# Shaping a minibinder against an Hpt domain protein

The starting design is a helical minibinder of 66 residues that rests its first two helices against an Hpt domain protein from Bacillota.

Target sequence: MADVKIIMETYGVNYALTMERFMRQEKMYVRILGMLFKDESLGDLRQALQAKNLDGAFQAAHTLKGVSGNLGLTPLYEAVCDIVEPLRHGEKRSDYPAMLEKIEEEFAKVRQMHEELTACQL

Starting binder sequence: RRRRREGLSREEREREMRRLIRHAIELIRRFRDNPTLIRATIEFARENLDPEYIEEFRRALREALQ

This is the structural model for those sequences.
Amino acid sequence: MADVKIIMETYGVNYALTMERFMRQEKMYVRILGMLFKDESLGDLRQALQAKNLDGAFQAAHTLKGVSGNLGLTPLYEAVCDIVEPLRHGEKRSDYPAMLEKIEEEFAKVRQMHEELTACQL
Amino acid sequence: RRRRREGLSREEREREMRRLIRHAIELIRRFRDNPTLIRATIEFARENLDPEYIEEFRRALREALQ
């Protein structure tokens, strides 16, 4: 009963919708979720913003949006959506660092969720 | 005796392997516009398929990505 559903819902993941997408295969979800932490998109976003490379930042943010959306990571997904649209249009904004900080905060929460999921499956 | 154990184990393995292929392919179709998740799903399948099912997976993958 200390279980995958409770852990996921604590972090804001809709368990039923997400698991249906993964055909209720919890091991598959946890393994694929772990690949998020090998994905370079967040680091690429940070580097692109530091270099004022708005096209590169858009590409990185757009990738992270797709990954977070398909994995059901709603808080991270929403934070990424906030930065994607201004980047899509090449807007120069002073609040990109704050948006990145929020994205990094949500990403760290996903990492904690994954650690708890991995421990739960042992 | 040897053949009986292999036949029973082979049938159970076959069902598991083909279920894994079906699940992986369904996910890949759902991740159609997301190369990172497609790659992750392919890696999961490769890690969990017995070698004799890799070609069947590759054929199914080719059809799904067309």

Helix 1 lies across the target surface around Phe22 and Met23, while helix 2 meets target Arg31, Ile32 and Met35 and reaches over to target Val67 and Asn70. Every structure and binding effect described here is computed, not measured. Each design makes one or two changes to the working design, meaning the best binder so far.

## 1. A40I

Binder Ala40, in helix 2, sits against target Ile32 and Met35. What does A40I do to predicted binding?

Result: It improves it greatly, and A40I enters the working design. Ile40 meets the same nonpolar partners and probably fills the space beside them better than a methyl group can. Elsewhere, binder Arg39 gains a salt bridge to target Asp39, while binder Glu47 loses one to target Arg31.

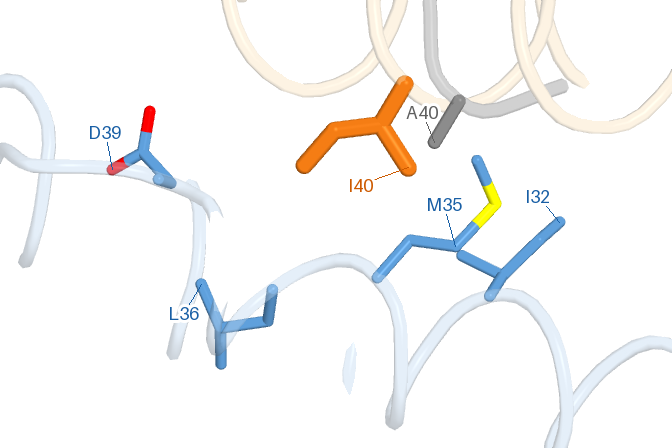
A40I with target Ile32, Met35, Leu36 and Asp39, showing the old side chain in gray, the new in orange and the target residues in blue. Dashes in these pictures mark polar contacts in a single prediction; the text counts only contacts that most of the models share.

## 2. R58I

Binder Arg58, in helix 3, has no lasting contact with the target. After R58I, how does the binder compare with the working design?

Result: It is predicted to bind comparably, and the change is not kept. Isoleucine also stays clear of the target, which likely explains the lack of effect.

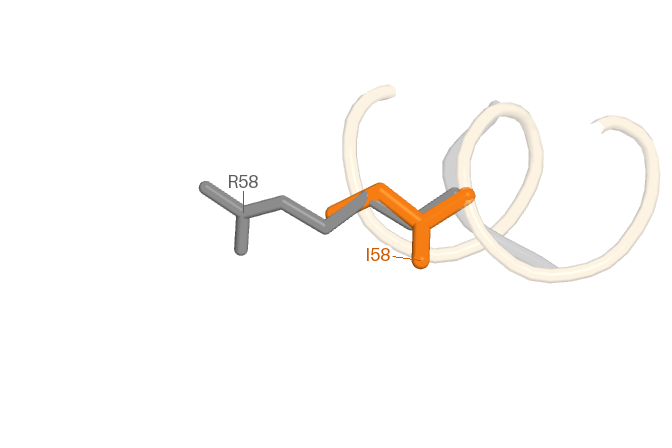
R58I, with no target residue near enough to draw.

## 3. H23E and F31V

In binder helix 1, His23 touches target Met23, Gln25 and Met28, and Phe31 touches target Phe22 and Asn70. Is H23E with F31V worth pursuing for binding?

Result: No, predicted binding is far worse, so both are dropped. Glu23 loses target Met28, and Val31 loses target Phe22. Reduced hydrophobic packing is a plausible cause, but the cost cannot be divided between the changes.

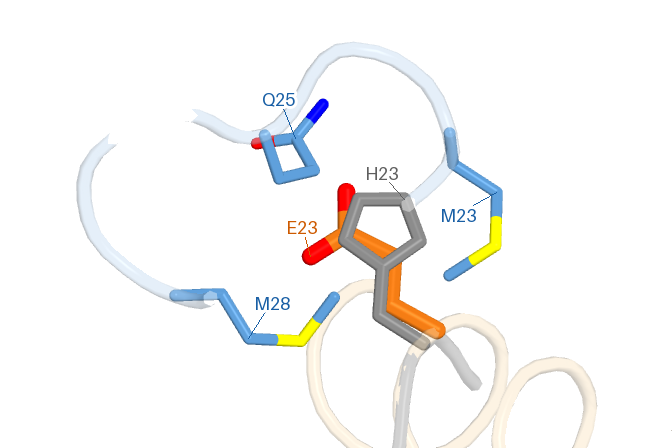
H23E beside target Met23, Gln25 and Met28.

## 4. H23V and E47V

Binder His23 lies against target Met23, Gln25 and Met28, whereas binder Glu47, in helix 2, only grazes target Met35. How would you sum up the effect of H23V with E47V?

Result: Greatly reduced binding is predicted, and the working design stands. Val23 no longer reaches target Met23, Val47 has no steady partner, and binder Asn48 loses its hydrogen bond to target Arg31. Valine is also a modest helix former, so either change could contribute.

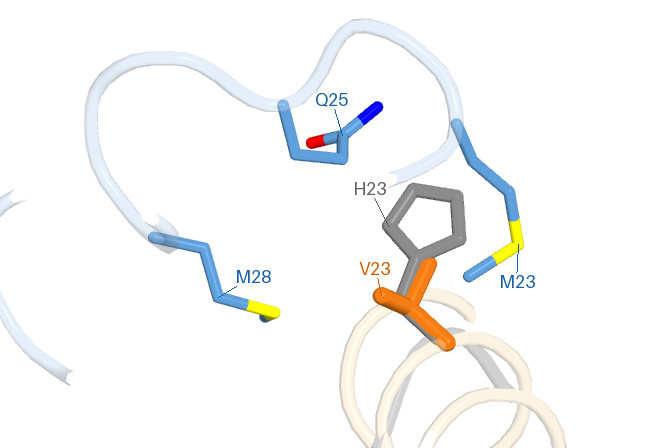
H23V beside target Met23, Gln25 and Met28.

## 5. F44Y and N48E

In binder helix 2, Phe44 rests on target Met28, Arg31 and Ile32, and Asn48 hydrogen-bonds to that same arginine. Would you expect F44Y with N48E to destabilise the complex?

Result: No, the complex is predicted to be more stable, and both changes are carried forward. Tyr44 adds contact with target Met35, Glu48 forms a salt bridge to target Arg31, and binder Glu47 regains its own. Better charge pairing may explain the gain, although neither change is tested alone.

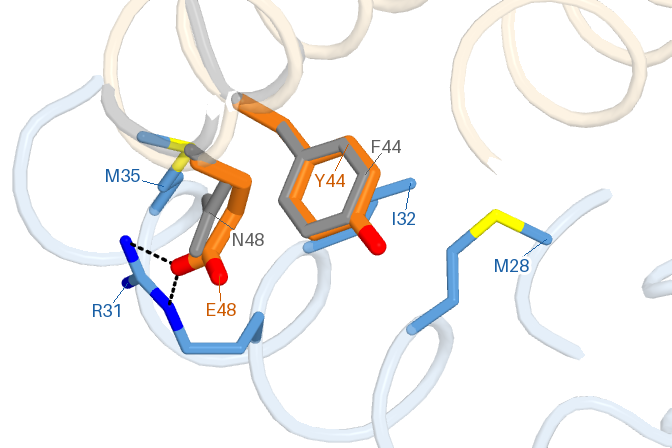
F44Y and N48E with target Met28, Arg31, Ile32 and Met35.

## 6. E26I and Y44F

Binder Glu26, in helix 1, touches target Met23, while binder Tyr44 spans target Met28, Arg31, Ile32 and Met35. Could E26I with Y44F give a tighter hold?

Result: No, the modelled hold stays similar, and neither is adopted. Ile26 still touches target Met23, and Phe44 gives up only target Met35. The tyrosine hydroxyl seems to matter little, unless the two changes offset each other.

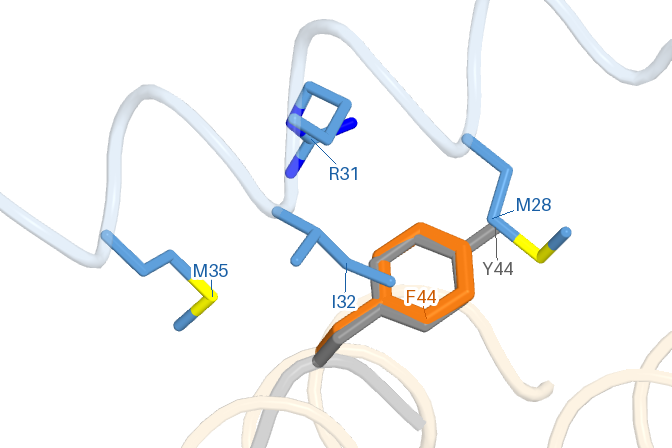
Y44F with target Met28, Arg31, Ile32 and Met35.

## 7. L27V

Binder Leu27, in helix 1, nestles among target Phe22, Met23 and Met28. What does L27V do to predicted binding?

Result: It impairs it, so leucine stays. Of those partners, Val27 reaches only Phe22. The shorter side chain probably leaves a gap beside the target methionines.

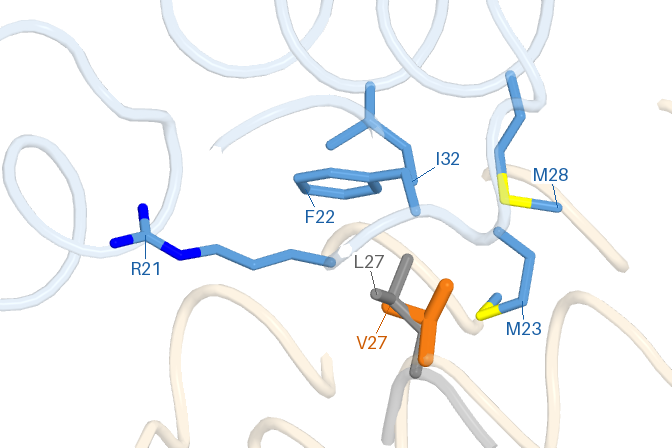
L27V among target Arg21, Phe22, Met23, Met28 and Ile32.

## 8. R30L and N34K

Binder Arg30, in helix 1, hydrogen-bonds to the backbone of target Glu20 and Arg21. In the following loop, Asn34 brushes target Thr63, Gly66, Val67 and Asn70. After R30L and N34K, how does the binder compare with the working design?

Result: It is predicted to bind far worse, and the pair is discarded. Leu30 leans on target Arg21, and Lys34 on target Asn70. Leucine's side chain cannot donate hydrogen bonds, a likely source of the loss, though the new lysine may share the blame.

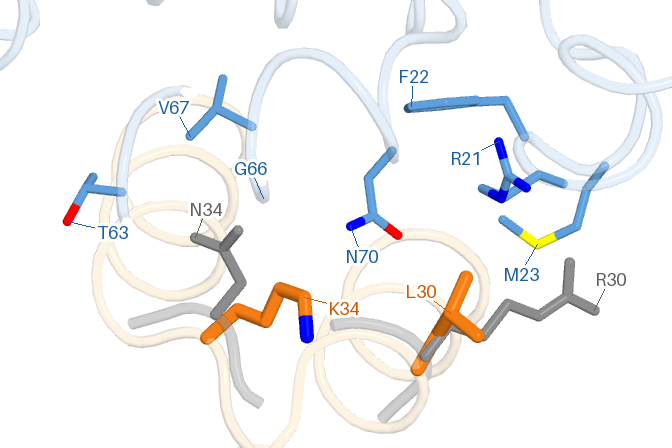
R30L and N34K with target Arg21, Phe22, Met23, Thr63, Gly66, Val67 and Asn70.

## 9. N34D and Y44F

Binder Asn34 skims the target near Val67 and Asn70, and binder Tyr44 covers target Met28, Arg31, Ile32 and Met35. Is N34D with Y44F worth pursuing?

Result: Not for binding, which is predicted to be about the same, so neither is kept. Asp34 hydrogen-bonds to target Asn70 and the backbone of target Val67. Meanwhile, binder Phe44 and Glu47 lose target Met35, and binder Ile40 loses target Ile32. These gains and losses may cancel, or each may be small.

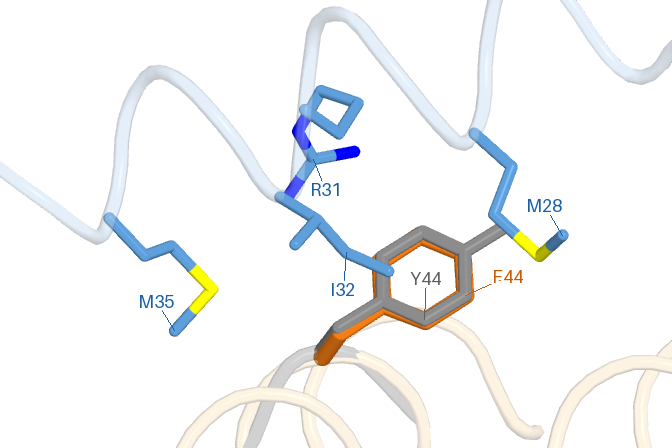
Y44F beside target Met28, Arg31, Ile32 and Met35.

## 10. L37E

Binder Leu37, early in helix 2, presses against target Val67 and Asn70. What is the binding consequence of L37E?

Result: Predicted binding falls sharply, and leucine is retained. Glu37 touches the same residues, so the contacts alone do not explain the drop. A likely reason is the cost of stripping water from a charged group to place it against a partly nonpolar surface.

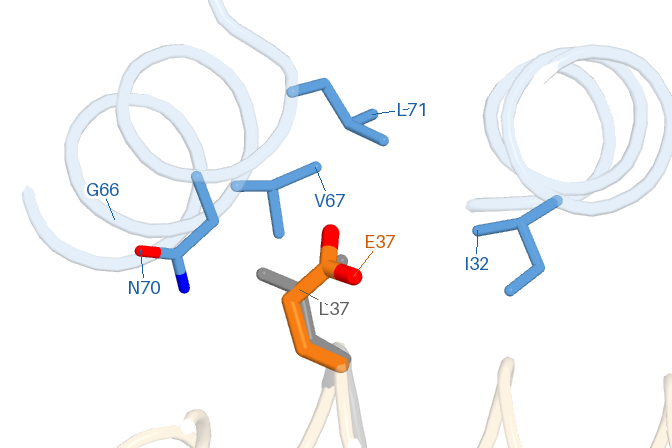
L37E with target Ile32, Gly66, Val67, Asn70 and Leu71.

## 11. L27W

Binder Leu27 fits against target Phe22, Met23 and Met28. Would you expect L27W to destabilise the complex?

Result: Yes, the computed complex is much less stable, and the change is rejected. Trp27 keeps those partners and adds target Ile32, while binder Glu47 loses target Met35. The bulky ring may crowd the site. Since valine also does worse, this position appears to suit a side chain of about leucine's size.

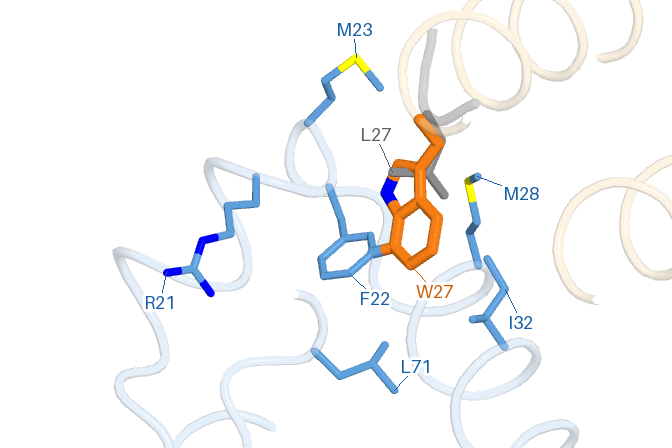
L27W among target Arg21, Phe22, Met23, Met28, Ile32 and Leu71.

## 12. R30K

Binder Arg30 donates hydrogen bonds to the backbone of target Glu20 and Arg21. Could R30K tighten the binder's hold?

Result: No, a similar hold is predicted, and arginine remains. Lys30 lies against target Arg21 and still hydrogen-bonds to its backbone. A long, positively charged donor seems to be enough, which would also fit the poor showing of the design containing R30L.

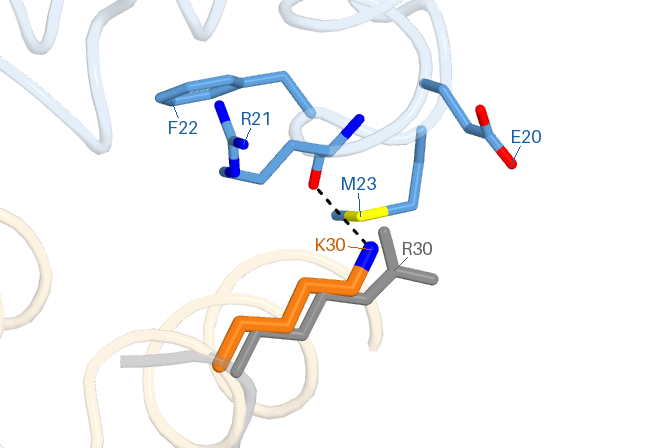
R30K with target Glu20, Arg21, Phe22 and Met23.

## 13. R39F

Binder Arg39, in helix 2, forms a salt bridge with target Asp39. How does R39F affect predicted binding?

Result: It weakens it, so the working design is unchanged. Phe39 finds no stable partner, binder Glu43 loses contact with target Met35, and binder Glu47 loses its salt bridge to target Arg31. In this setting, the ring seems to give up a charge pair and disturb helix 2 without adding any packing.

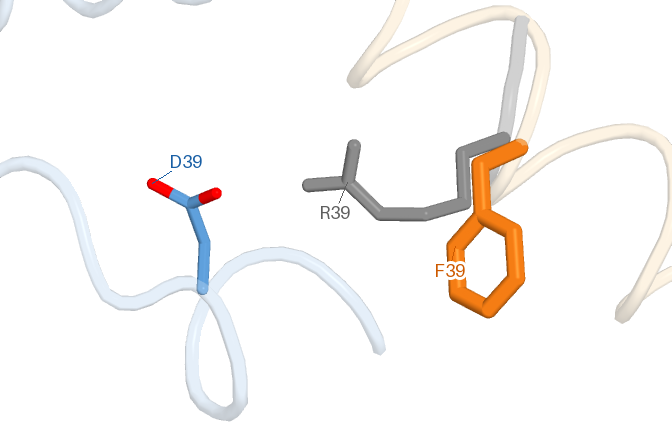
R39F near target Asp39.

## 14. H23P

Binder His23 meets target Met23, Gln25 and Met28 from within helix 1. Following H23P, how does the binder compare with the working design?

Result: It is expected to bind worse, and histidine stays. Pro23 has the same partners, so lost contacts are not the explanation. Proline lacks the backbone hydrogen that helical bonding needs and may strain helix 1.

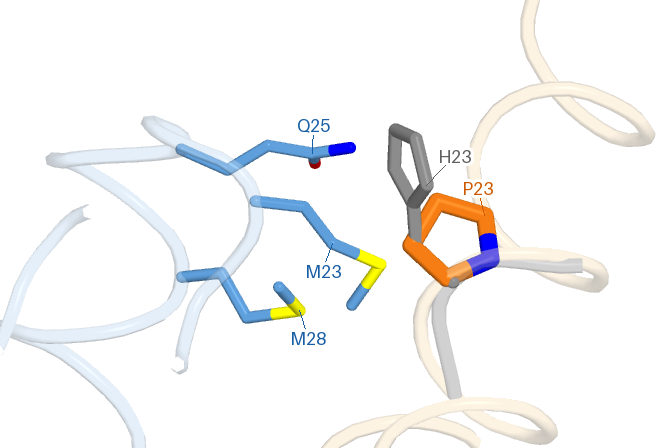
H23P beside target Met23, Gln25 and Met28.

## 15. I40W

Binder Ile40 rests on target Ile32 and Met35. Is I40W worth pursuing for binding?

Result: Yes, it is predicted to bind better, and I40W joins the working design. Trp40 keeps those partners and extends to target Leu36, Asp39 and Val67. Binder Thr41 now touches target Ile32, although binder Tyr44 and Glu47 lose target Met35. The progression from alanine through isoleucine to tryptophan suggests a roomy, largely hydrophobic site that rewards filling.

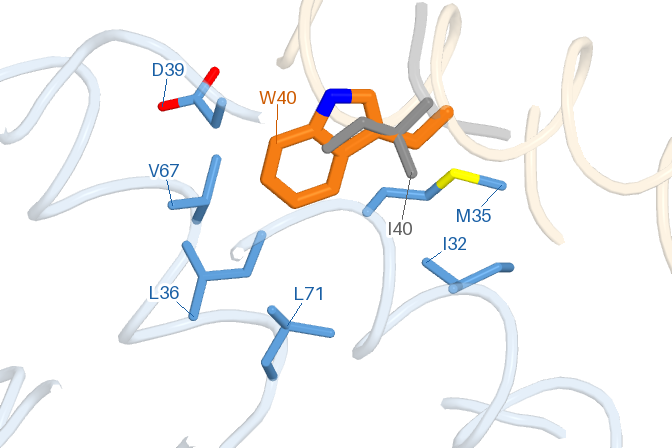
I40W with target Ile32, Met35, Leu36, Asp39, Val67 and Leu71.

## 16. R39T

With Trp40 beside it, binder Arg39 now makes only glancing contact with target Asp39. How would you sum up the effect of R39T?

Result: Predicted binding is essentially unaltered, and the change is set aside. Thr39 makes no lasting contact, and binder Glu43 loses a salt bridge to target Lys38. Unlike in design 13, the arginine has no salt bridge to give up, which may be why replacing it costs so little.

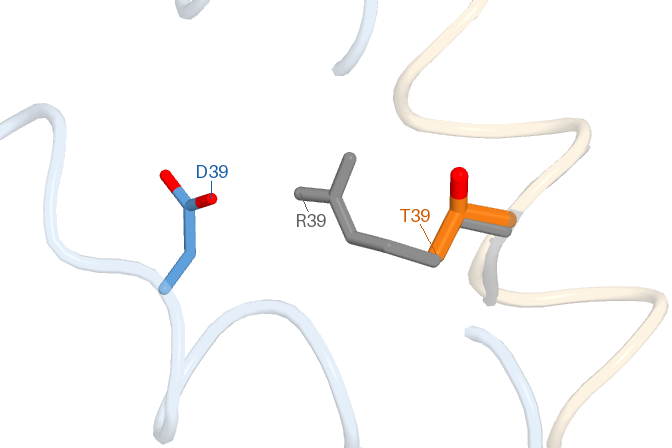
R39T near target Asp39.

## 17. W40A and Y44F

Binder Trp40 covers target Ile32, Met35, Leu36, Asp39 and Val67, and binder Tyr44 touches target Met28, Arg31 and Ile32. Would you expect W40A with Y44F to destabilise the complex?

Result: Yes, a large loss of stability is predicted, so both are dropped. Ala40 retains only target Met35, Phe44 loses target Ile32, and binder Glu43 no longer pairs with target Lys38. Because Y44F is tolerated in designs 6 and 9, removing tryptophan is the likelier cause, though this pair does not isolate it.

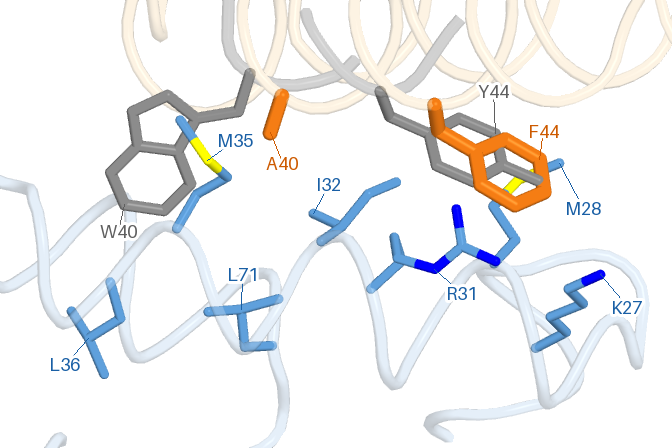
W40A and Y44F with target Lys27, Met28, Arg31, Ile32, Met35, Leu36 and Leu71.

## 18. E47D

Binder Glu47 forms a salt bridge with target Arg31. Could E47D give a tighter hold?

Result: No, the computed hold is about the same, and glutamate stays. The shorter Asp47 only brushes target Arg31 and Met35. Binder Glu48 still pairs with that arginine, perhaps making the lost bridge dispensable.

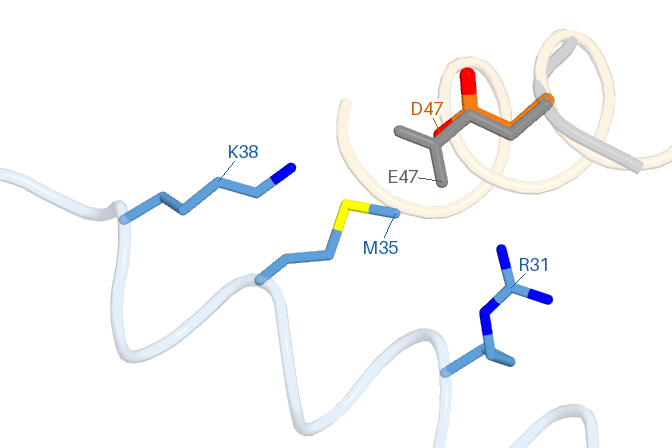
E47D with target Arg31, Met35 and Lys38.

## What this target wants from a binder

The best overall is design 15, which carries A40W, F44Y and N48E relative to the start and is predicted to bind far better, with a confidently modelled interface.

Final binder sequence: RRRRREGLSREEREREMRRLIRHAIELIRRFRDNPTLIRWTIEYAREELDPEYIEEFRRALREALQ

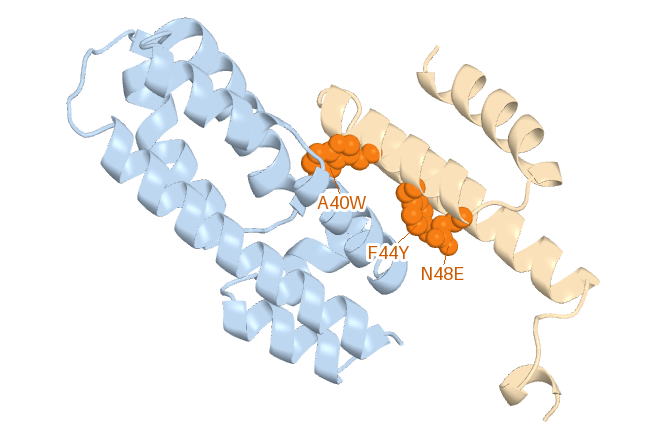
The whole final complex, with the target pale blue, the binder pale orange and the side chains that differ from the start as orange spheres.

The predictions favor hydrophobic side chains sized to their sites. Binder position 40 does best with tryptophan, spreading from target Ile32 and Met35 to Leu36 and Val67. Binder position 27 prefers leucine to either valine or tryptophan, and binder Leu37 suits the surface at target Val67. An aromatic ring at binder position 44 covers target Met28 and Arg31, with little apparent preference between tyrosine and phenylalanine.

Around this core, they favor arginine or lysine at binder position 30 to bond with the target backbone, and probably an acidic residue at position 48 facing target Lys27 and Arg31. Binder His23 and Phe31 appear worth keeping, though much of that evidence comes from paired changes. Binder positions 26, 34, 47 and 58 each tolerate at least one substitution, and Arg39 seems useful mainly when it pairs with target Asp39.

The predictions argue against a negative charge at binder position 37, proline at 23, phenylalanine at 39, a small side chain at 40, and shrinking or greatly enlarging Leu27.